# Reshaping an antibody Fv against a DUF3630 protein

The target was a DUF3630 domain-containing protein from Alteromonadaceae: MQQLTAEALKQQASRQDELILLAFPLPDTPARANQFANRLGVVLDAVPQPPEWGADRMQVIYSAGELRFLLCIEWLCDAMWLEPAGGAASNTDTLWQHISSK

The starting Fv, with VH and VL each numbered sequentially, was: VH: EVKLLESGGGLVQPGGSLKLSCAASGFTVGYSRMNWVRQAPGKGLEWIGEIKPLNGKINYTPSLKDKFIISRDNAKNTLYLQMIKVRSEDTALYYCVRIGLGPYPYMSWGQGTLVTVSA VL: QAVVTQESALTTSPGETVTLTCRSSTGAVADGGRINWVQEKPDHLFTGLIGGTNNRAPGVPARFSGSLIGDKAALTITGAQTEDEAIYFCALQIGRLLVFGGGTKLTVL

The two are predicted to dock like this:
């Protein structure tokens, strides 16, 4: 997996259904998934919590000031996205603006 | 607003072929979980297959694998179903179905397009 | 080969609460985006109601709710109305396959 940059993230991010879809190849190992999650935190100036794993999915909660959001990867769906993580201050518009500012 | 409009149904003879279309608006087909589902007269719902977001991997109901080809054209935001060597049991309403991701995993359905296979 | 089982028919009355169930032959129904409930009305009009355990689609009345009851998915209509008379299908994601139940015909008398 190529190292994630702010430019690549902005080029590969698209808004759909109050989510931000990421058009990257899905990481093919847990280690690579963790590496992507950690790198995403660096790019977005956001602090990750430890990943939560399910059978076919991974979820990571991030905080950037008052903004909270999730990275979600579902291998069964072959999909990766960001979604707002609760509260009126955390919505897709705010998350999109945060990404776009990088 | 999500909209799905199927077309291309009609009368076809056994052994023929037919290509159905699903024009989509309000979302990007290439970033969505897209499905074909059919309902034969007096029958329940039968999942035909899916095309996955991004990588476009296709899965079919195993017994239907050689009868159908699912494809999409991201530039036209359109999903397709090619029907091959149709038989009378393929007479059905054919539906395009989108399934959302994350907290929005509900289905959006088109109105269906009728395919009638008769000798 | 997975089979998804629903009650074939249920009868209720206006104002009553009715619950429809959806069982997988492969084991307990998992939470997440793997459950869908769909309403069929005449003539062959399909409307997605709920995805995942309880994510209601836009425009679906609040009387419709989803849950997990034991090892099954469930759709509950709290305060059924005459227009709720319909056929209700569940669909379960089982591995790479999406599998529909046989549908439940709900009669509201």
């Amino acid at each position: 997996m190529q190292q994630l940059t702010a430019e690549a993230l902005k080029q590969q991010a698209s808004r759909q259904d109050e989510l931000i879809l990421l058009a990257f190849p899905l990481p093919d190992t847990p280690a690579r998934a963790n590496q992507f999650a950690n790198r995403l935190g660096v790019v977005l100036d956001a602090v990750p919590q430890p990943p939560e794993w399910g059978a076919d999915r991974m979820q990571v909660i991030y905080s950037a000031g008052e903004l909270r959001f999730l990275l979600c990867i579902e291998w069964l769906c072959d999909a990766m996205w960001l979604e707002p993580a609760g509260g009126a201050a955390s919505n897709t518009d705010t998350l999109w603006q945060h990404i776009s500012s990088k | 607003e999500v909209k799905l409009l199927e077309s291309g149904g009609g009368l076809v003879q056994p052994g023929g072929s037919l290509k159905l279309s699903c024009a989509a608006s309000g979302f990007t087909v290439g970033y969505s979980r897209m499905n074909w589902v059919r309902q034969a007269p007096g029958k329940g719902l039968e999942w035909i297959g899916e095309i996955k977001p991004l990588n476009g991997k296709i899965n079919y109901t195993p017994s239907l694998k050689d009868k159908f080809i699912i494809s999409r054209d991201n530039a036209k935001n359109t999903l397709y179903l090619q029907m091959i060597k149709v038989r009378s049991e393929d007479t059905a309403l054919y539906y395009c179905v989108r399934i959302g991701l994350g907290p929005y995993p509900y289905m959006s359905w088109g109105q269906g397009t009728l395919v009638t296979v008769s000798a | 080969q997975a089979v998804v089982t629903q009650e074939s028919a249920l009868t209720t009355s206006p104002g009553e609460t009715v619950t429809l169930t959806c069982r997988s032959s492969t084991g307990a129904v998992a939470d997440g985006g793997r459950i869908n409930w769909v309403q069929e009305k005449p003539d062959h009009l399909f409307t997605g109601l709920i995805g995942g355990t309880n994510n209601r689609a836009p425009g679906v009345p609040a009387r419709f709710s989803g849950s997990l009851i034991g090892d099954k998915a469930a759709l509950t209509i709290t305060g059924a109305q005459t227009e709720d008379e319909a056929i209700y299908f569940c669909a379960l994601q089982i591995g790479r396959l999406l599998v529909f139940g046989g549908g439940t015909k709900l009669t509201v008398l």

Every structure and every effect on binding described here was a computed estimate, plausible perhaps, but never measured.

## The VH loops facing Asp78 and Gln16

After VH Asn55 to Ser, the binder showed a predicted gain in affinity over the starting design. In CDR-H2, Asn55 had rested against the target's Asp78, whereas serine formed a hydrogen bond to it. A short hydroxyl side chain seemed to suit this carboxylate, even though VH Lys52 lost its salt bridge to the same residue. VH Leu101 also picked up contact with target Cys77. This variant became the parent.

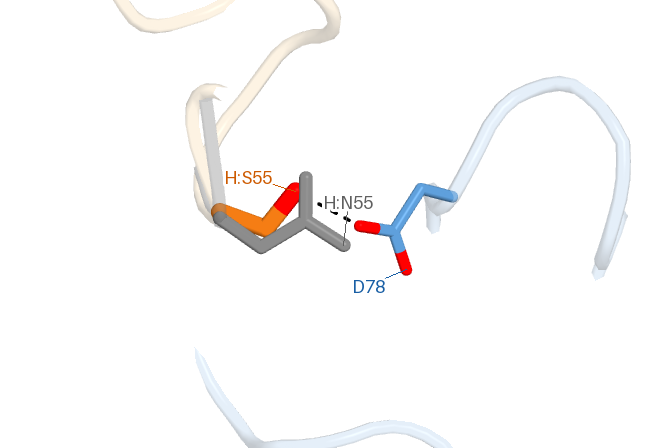
VH Asn55 to Ser beside target Asp78, with the old side chain gray, the new one orange and the target blue. In every panel, a dashed line is a polar contact in that particular model; the discussion ignores those that don't recur across predictions.

Under VH Thr28 to Asn, modelled binding was essentially unaffected. Both versions of this CDR-H1 residue made a backbone hydrogen bond to target Gln16, which probably explained why the side chain mattered little. The parent kept Thr28.

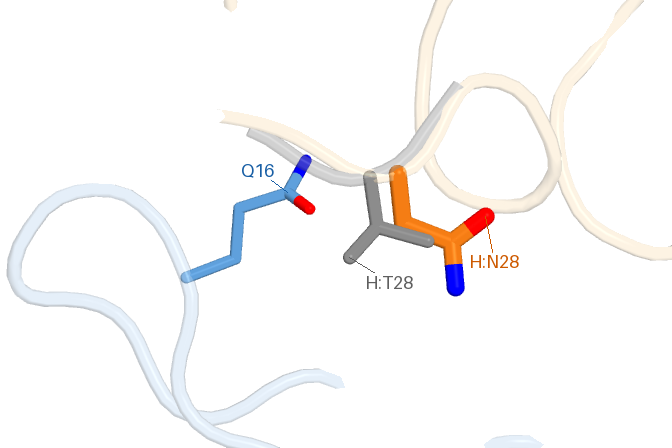
VH Thr28 to Asn beside target Gln16.

Together, VH Ser32 to Leu and VH Leu101 to Phe were predicted to strongly disfavor complex formation. Leucine could not replace the serine's hydrogen bond to target Gln16, and nearby VH Thr28 and Tyr31 lost hold of target Gln16 and Ser14, respectively. In CDR-H3, Phe101 added target Leu19 and Leu21 to the existing contacts with Cys77, Ala79 and Trp81, while VH Pro53 also reached Cys77. The extra packing apparently failed to offset a loosened CDR-H1. Neither replacement was kept.

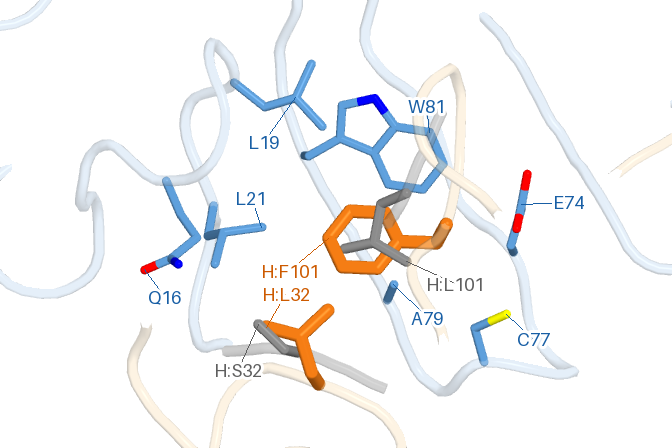
VH Ser32 to Leu and Leu101 to Phe among target Gln16, Leu19, Leu21, Cys77, Ala79 and Trp81.

## Around Ala23, Leu76 and Gln16

After VH Leu54 to Val and VL Gln93 to Trp, computed affinity rose above the parent's. The smaller valine preserved the CDR-H2 contact with target Ala23. In CDR-L3, where glutamine had found no stable partner, tryptophan lay against target Leu76. Covering this hydrophobic residue may have outweighed the loss of a hydrogen bond from VH Tyr31 to target Ser14 and a salt bridge from VL Arg34 to target Glu74, but neither replacement was tested alone. Both entered the parent.

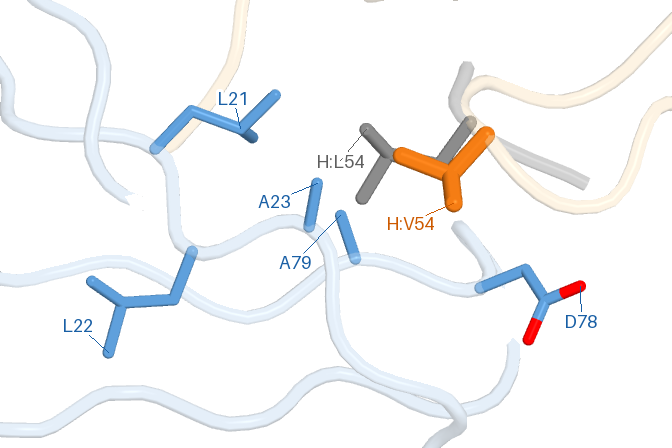
VH Leu54 to Val near target Leu21, Ala23, Asp78 and Ala79.

Under VH Ser32 to Leu alone, predicted binding was far worse. Serine only grazed target Gln16 in this parent; leucine pressed against it, and the binder shifted on the target. The position therefore seemed to need a small or polar side chain. This replacement could also have accounted for the earlier loss when it was paired with Phe101. Ser32 stayed.

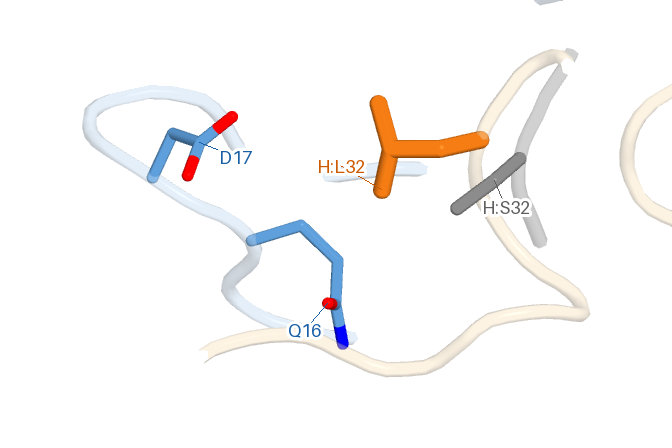
VH Ser32 to Leu beside target Gln16 and Asp17.

VH Lys52 to His was expected to weigh heavily against complex formation. Histidine retained the lysine's hydrogen bond to the backbone of target Leu76 and its contact with Asp78, adding a hydrogen bond to Asp78 and packing against Cys77. Elsewhere, VH Ser55 gained packing against Asp78, VH Leu101 left Cys77, and VL Arg96 took over from VL Arg34 at Leu76. These contacts did not explain so large a loss, although removing a positive charge beside Asp78 may have mattered. The parent kept lysine.

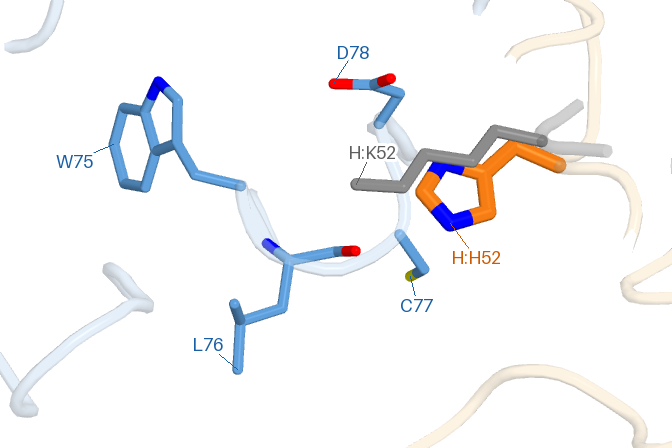
VH Lys52 to His beside target Trp75, Leu76, Cys77 and Asp78.

## The loops bearing Asp17 and Ala23

After VH Tyr104 to Pro, the binder showed a large predicted loss in affinity. This CDR-H3 tyrosine had lain across target Asp17, Glu18 and Leu19. With proline, the complex could not be modelled reliably, so no new contacts could be read. Proline removes the broad aromatic surface and restricts the backbone, and either effect could have contributed. It was discarded.

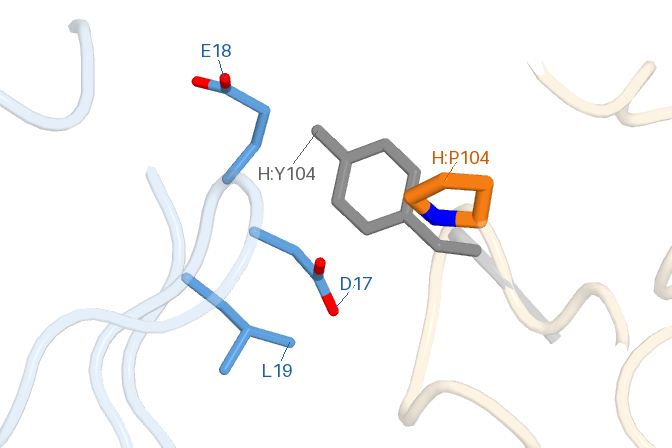
VH Tyr104 to Pro with target Asp17, Glu18 and Leu19.

Under VH Pro53 to Phe and VH Ser55 to Arg, computed binding was much worse. Phe53 settled against target Ala79, which proline had only brushed. Arg55 exchanged the serine's hydrogen bond for a salt bridge to target Asp78, bonded to the backbones of Phe24 and Asp78, and touched Pro25. However, VH Lys52 lost its packing against Asp78, and VH Pro103 left target Leu19. Two bulky residues may have distorted CDR-H2 despite their attractive contacts. The parent was unchanged.

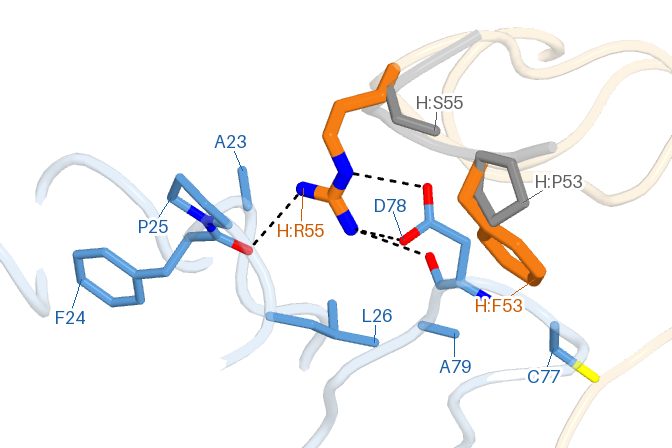
VH Pro53 to Phe and Ser55 to Arg near target Phe24, Pro25, Asp78 and Ala79.

## The strands around Glu74 and Trp81

VH Gly30 to Arg with VH Pro105 to Arg was predicted to strongly favor complex formation. Neither original residue had engaged the target consistently. Arg30 only skimmed target Ala23, while Arg105 formed a salt bridge with Glu74, despite lying near the target's positively charged Arg57. VH Tyr31 regained its hydrogen bond to target Ser14, and VH Pro103 lost contact with target Leu19. The salt bridge was the most evident explanation, though the two contributions were not separated. Both arginines were carried forward.

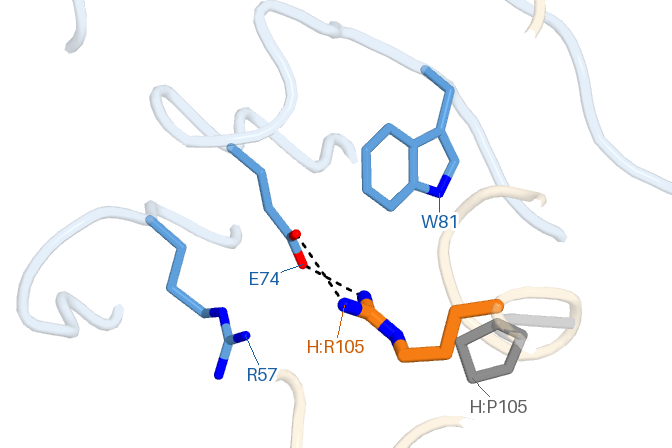
VH Pro105 to Arg near target Arg57, Glu74 and Trp81.

After VH Leu101 to Tyr, modelled affinity fell below that of the new parent. Tyrosine kept the leucine's contacts with target Ala79 and Trp81 and extended to Leu21. Meanwhile, VH Tyr31 gained packing against target Gln16 but lost its hydrogen bonds to Ser14 and Gln16. Since Tyr31 also used Leu21, the larger ring may have crowded CDR-H1. Leu101 was retained.

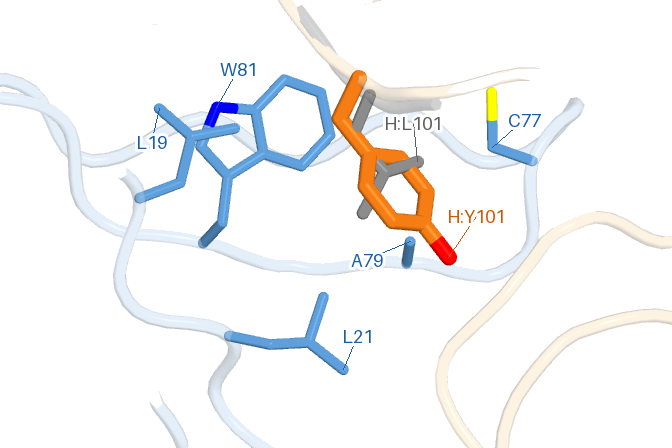
VH Leu101 to Tyr among target Leu19, Leu21, Cys77, Ala79 and Trp81.

Under VH Arg30 to Val and VH Gly102 to Val, predicted binding was far worse. Arg30 had made only glancing contact with target Ala23, as had Gly102 with Trp81 and Glu83, yet the variant yielded no trustworthy arrangement of the complex. A branched side chain may not have fitted where glycine let CDR-H3 turn close to the target, although the lost arginine could also have mattered. Both replacements were dropped.

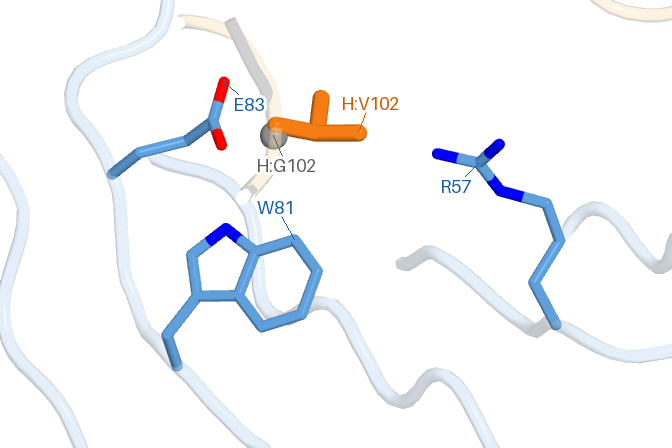
VH Gly102 to Val near target Arg57, Trp81 and Glu83.

## Contacts at Asp17, Cys77 and Glu83

VH Tyr104 to Ser was predicted to disfavor complex formation. Serine touched target Asp17 and hydrogen-bonded to its backbone, but no longer reached Glu18 or Leu19. The new bond apparently did not repay the surface that the ring had covered, and tyrosine stayed.

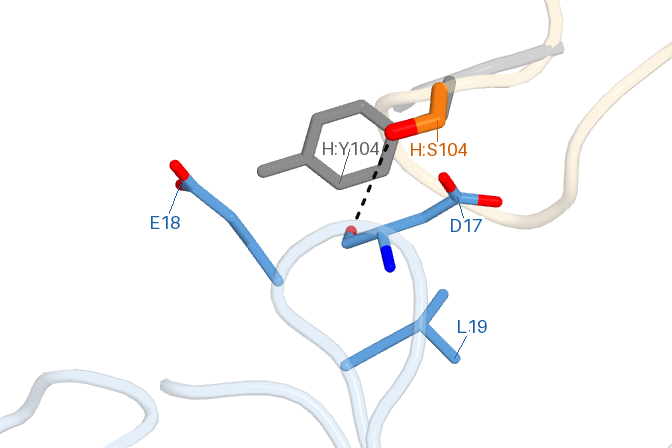
VH Tyr104 to Ser beside target Asp17, Glu18 and Leu19.

After VH Arg33 to Met and VH Pro103 to Lys, the binder showed a computed loss in affinity. Methionine lay against target Cys77 as arginine had. Pro103 had rested on target Glu83, but lysine found no lasting partner, even with that opposite charge nearby. The cost might have come from losing the proline's contact and rigidity, the arginine's charge, or both. Neither replacement was adopted.

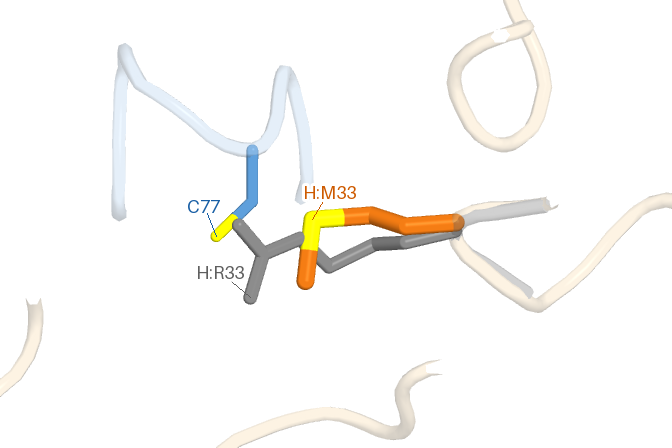
VH Arg33 to Met beside target Cys77.

Under VH Tyr104 to His, modelled binding was worse. Histidine kept contact with target Asp17 and Leu19 and bonded to the Asp17 backbone, but lost Glu18. Taken with the proline and serine variants, this suggested that the site favored a ring large enough to span all three residues. The parent again kept Tyr104.

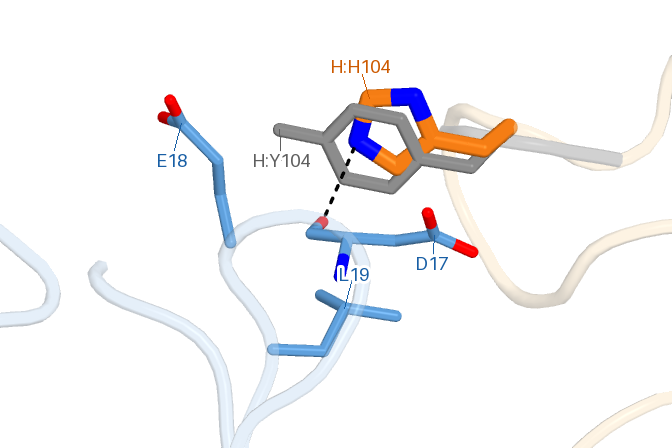
VH Tyr104 to His beside target Asp17, Glu18 and Leu19.

## The edges near Ser14 and Asp56

VH Tyr31 to Thr with VH Arg105 to Pro was expected to strongly disfavor complex formation. Threonine preserved the contact with target Leu21 and the backbone hydrogen bond to Gln16, and bonded further to Gln16, but gave up Ser14 entirely. Restoring Pro105 removed the salt bridge to target Glu74, while VH Pro103 returned to target Leu19. The result was consistent with an important salt bridge, but the loss of tyrosine prevented a firm assignment. The parent stood.

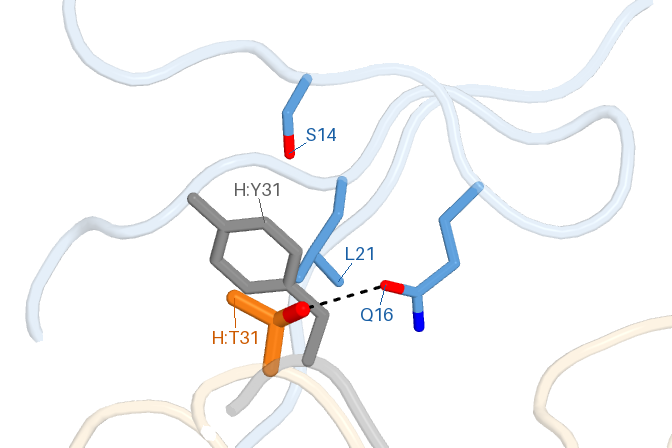
VH Tyr31 to Thr near target Ser14, Gln16 and Leu21.

After VH Pro103 to Tyr and VL Arg34 to Val, predicted affinity dropped relative to the parent. Despite its size, tyrosine made only faint contact with target Glu83, where proline had packed. In CDR-L1, valine lost both the arginine's salt bridge to target Asp56 and its contact with Leu76. Either site could have explained the decline, and neither replacement was kept.

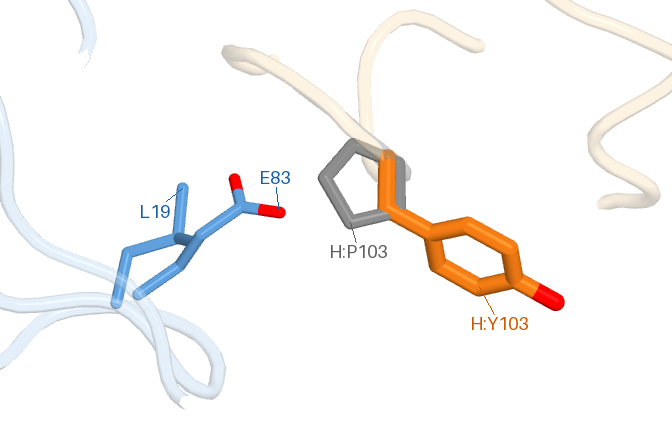
VH Pro103 to Tyr near target Leu19 and Glu83.

## The interface as a whole

The best design carried VH Gly30 to Arg, Leu54 to Val, Asn55 to Ser and Pro105 to Arg, together with VL Gln93 to Trp. It was predicted to bind far better than the start, through a confidently modelled interface.

Its sequence was: VH: EVKLLESGGGLVQPGGSLKLSCAASGFTVRYSRMNWVRQAPGKGLEWIGEIKPVSGKINYTPSLKDKFIISRDNAKNTLYLQMIKVRSEDTALYYCVRIGLGPYRYMSWGQGTLVTVSA VL: QAVVTQESALTTSPGETVTLTCRSSTGAVADGGRINWVQEKPDHLFTGLIGGTNNRAPGVPARFSGSLIGDKAALTITGAQTEDEAIYFCALWIGRLLVFGGGTKLTVL

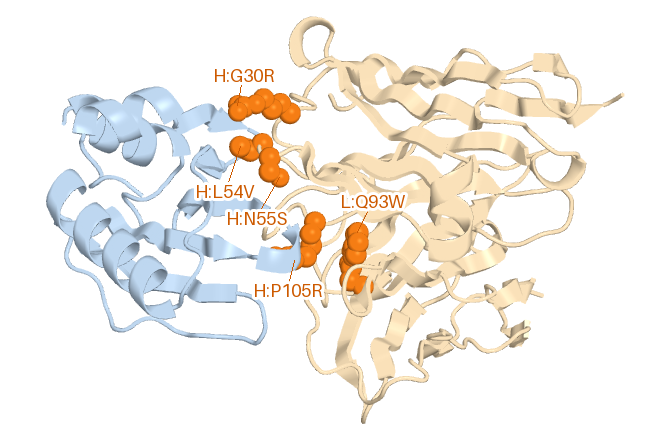
The whole final complex, with the target pale blue, the binder pale orange and side chains that differ from the start as orange spheres.

The predictions favored a binder that met the target's acidic residues with positive side chains: VH Arg98 at Asp17, VH Arg105 at Glu74, VH Lys52 beside Asp78 and VL Arg34 at Asp56. VL Asp31 supplied the reverse pairing with target Arg57. Broad packing came from VH Tyr31 over target Ser14 and Leu21 and from VH Tyr104 over Asp17 to Leu19, while the aliphatic VH Leu101 suited Ala79 and Trp81. Small side chains served elsewhere, with VH Ser32 and Ser55 bonding to target Gln16 and Asp78, and VH Val54 resting on Ala23. VH Arg30 and VL Trp93 arrived in favorable pairs but held no firm contact in the final model, leaving their own value uncertain.

The predictions argued against leucine at VH 32, histidine at VH 52, tyrosine at VH 101 and smaller residues at VH 104. Less directly, paired replacements warned against bulk at VH 53, 55, 102 and 103, and against giving up salt bridges. Added contacts were a poor bargain when they cost CDR-H1 its hydrogen bonds to both Ser14 and Gln16 of the target.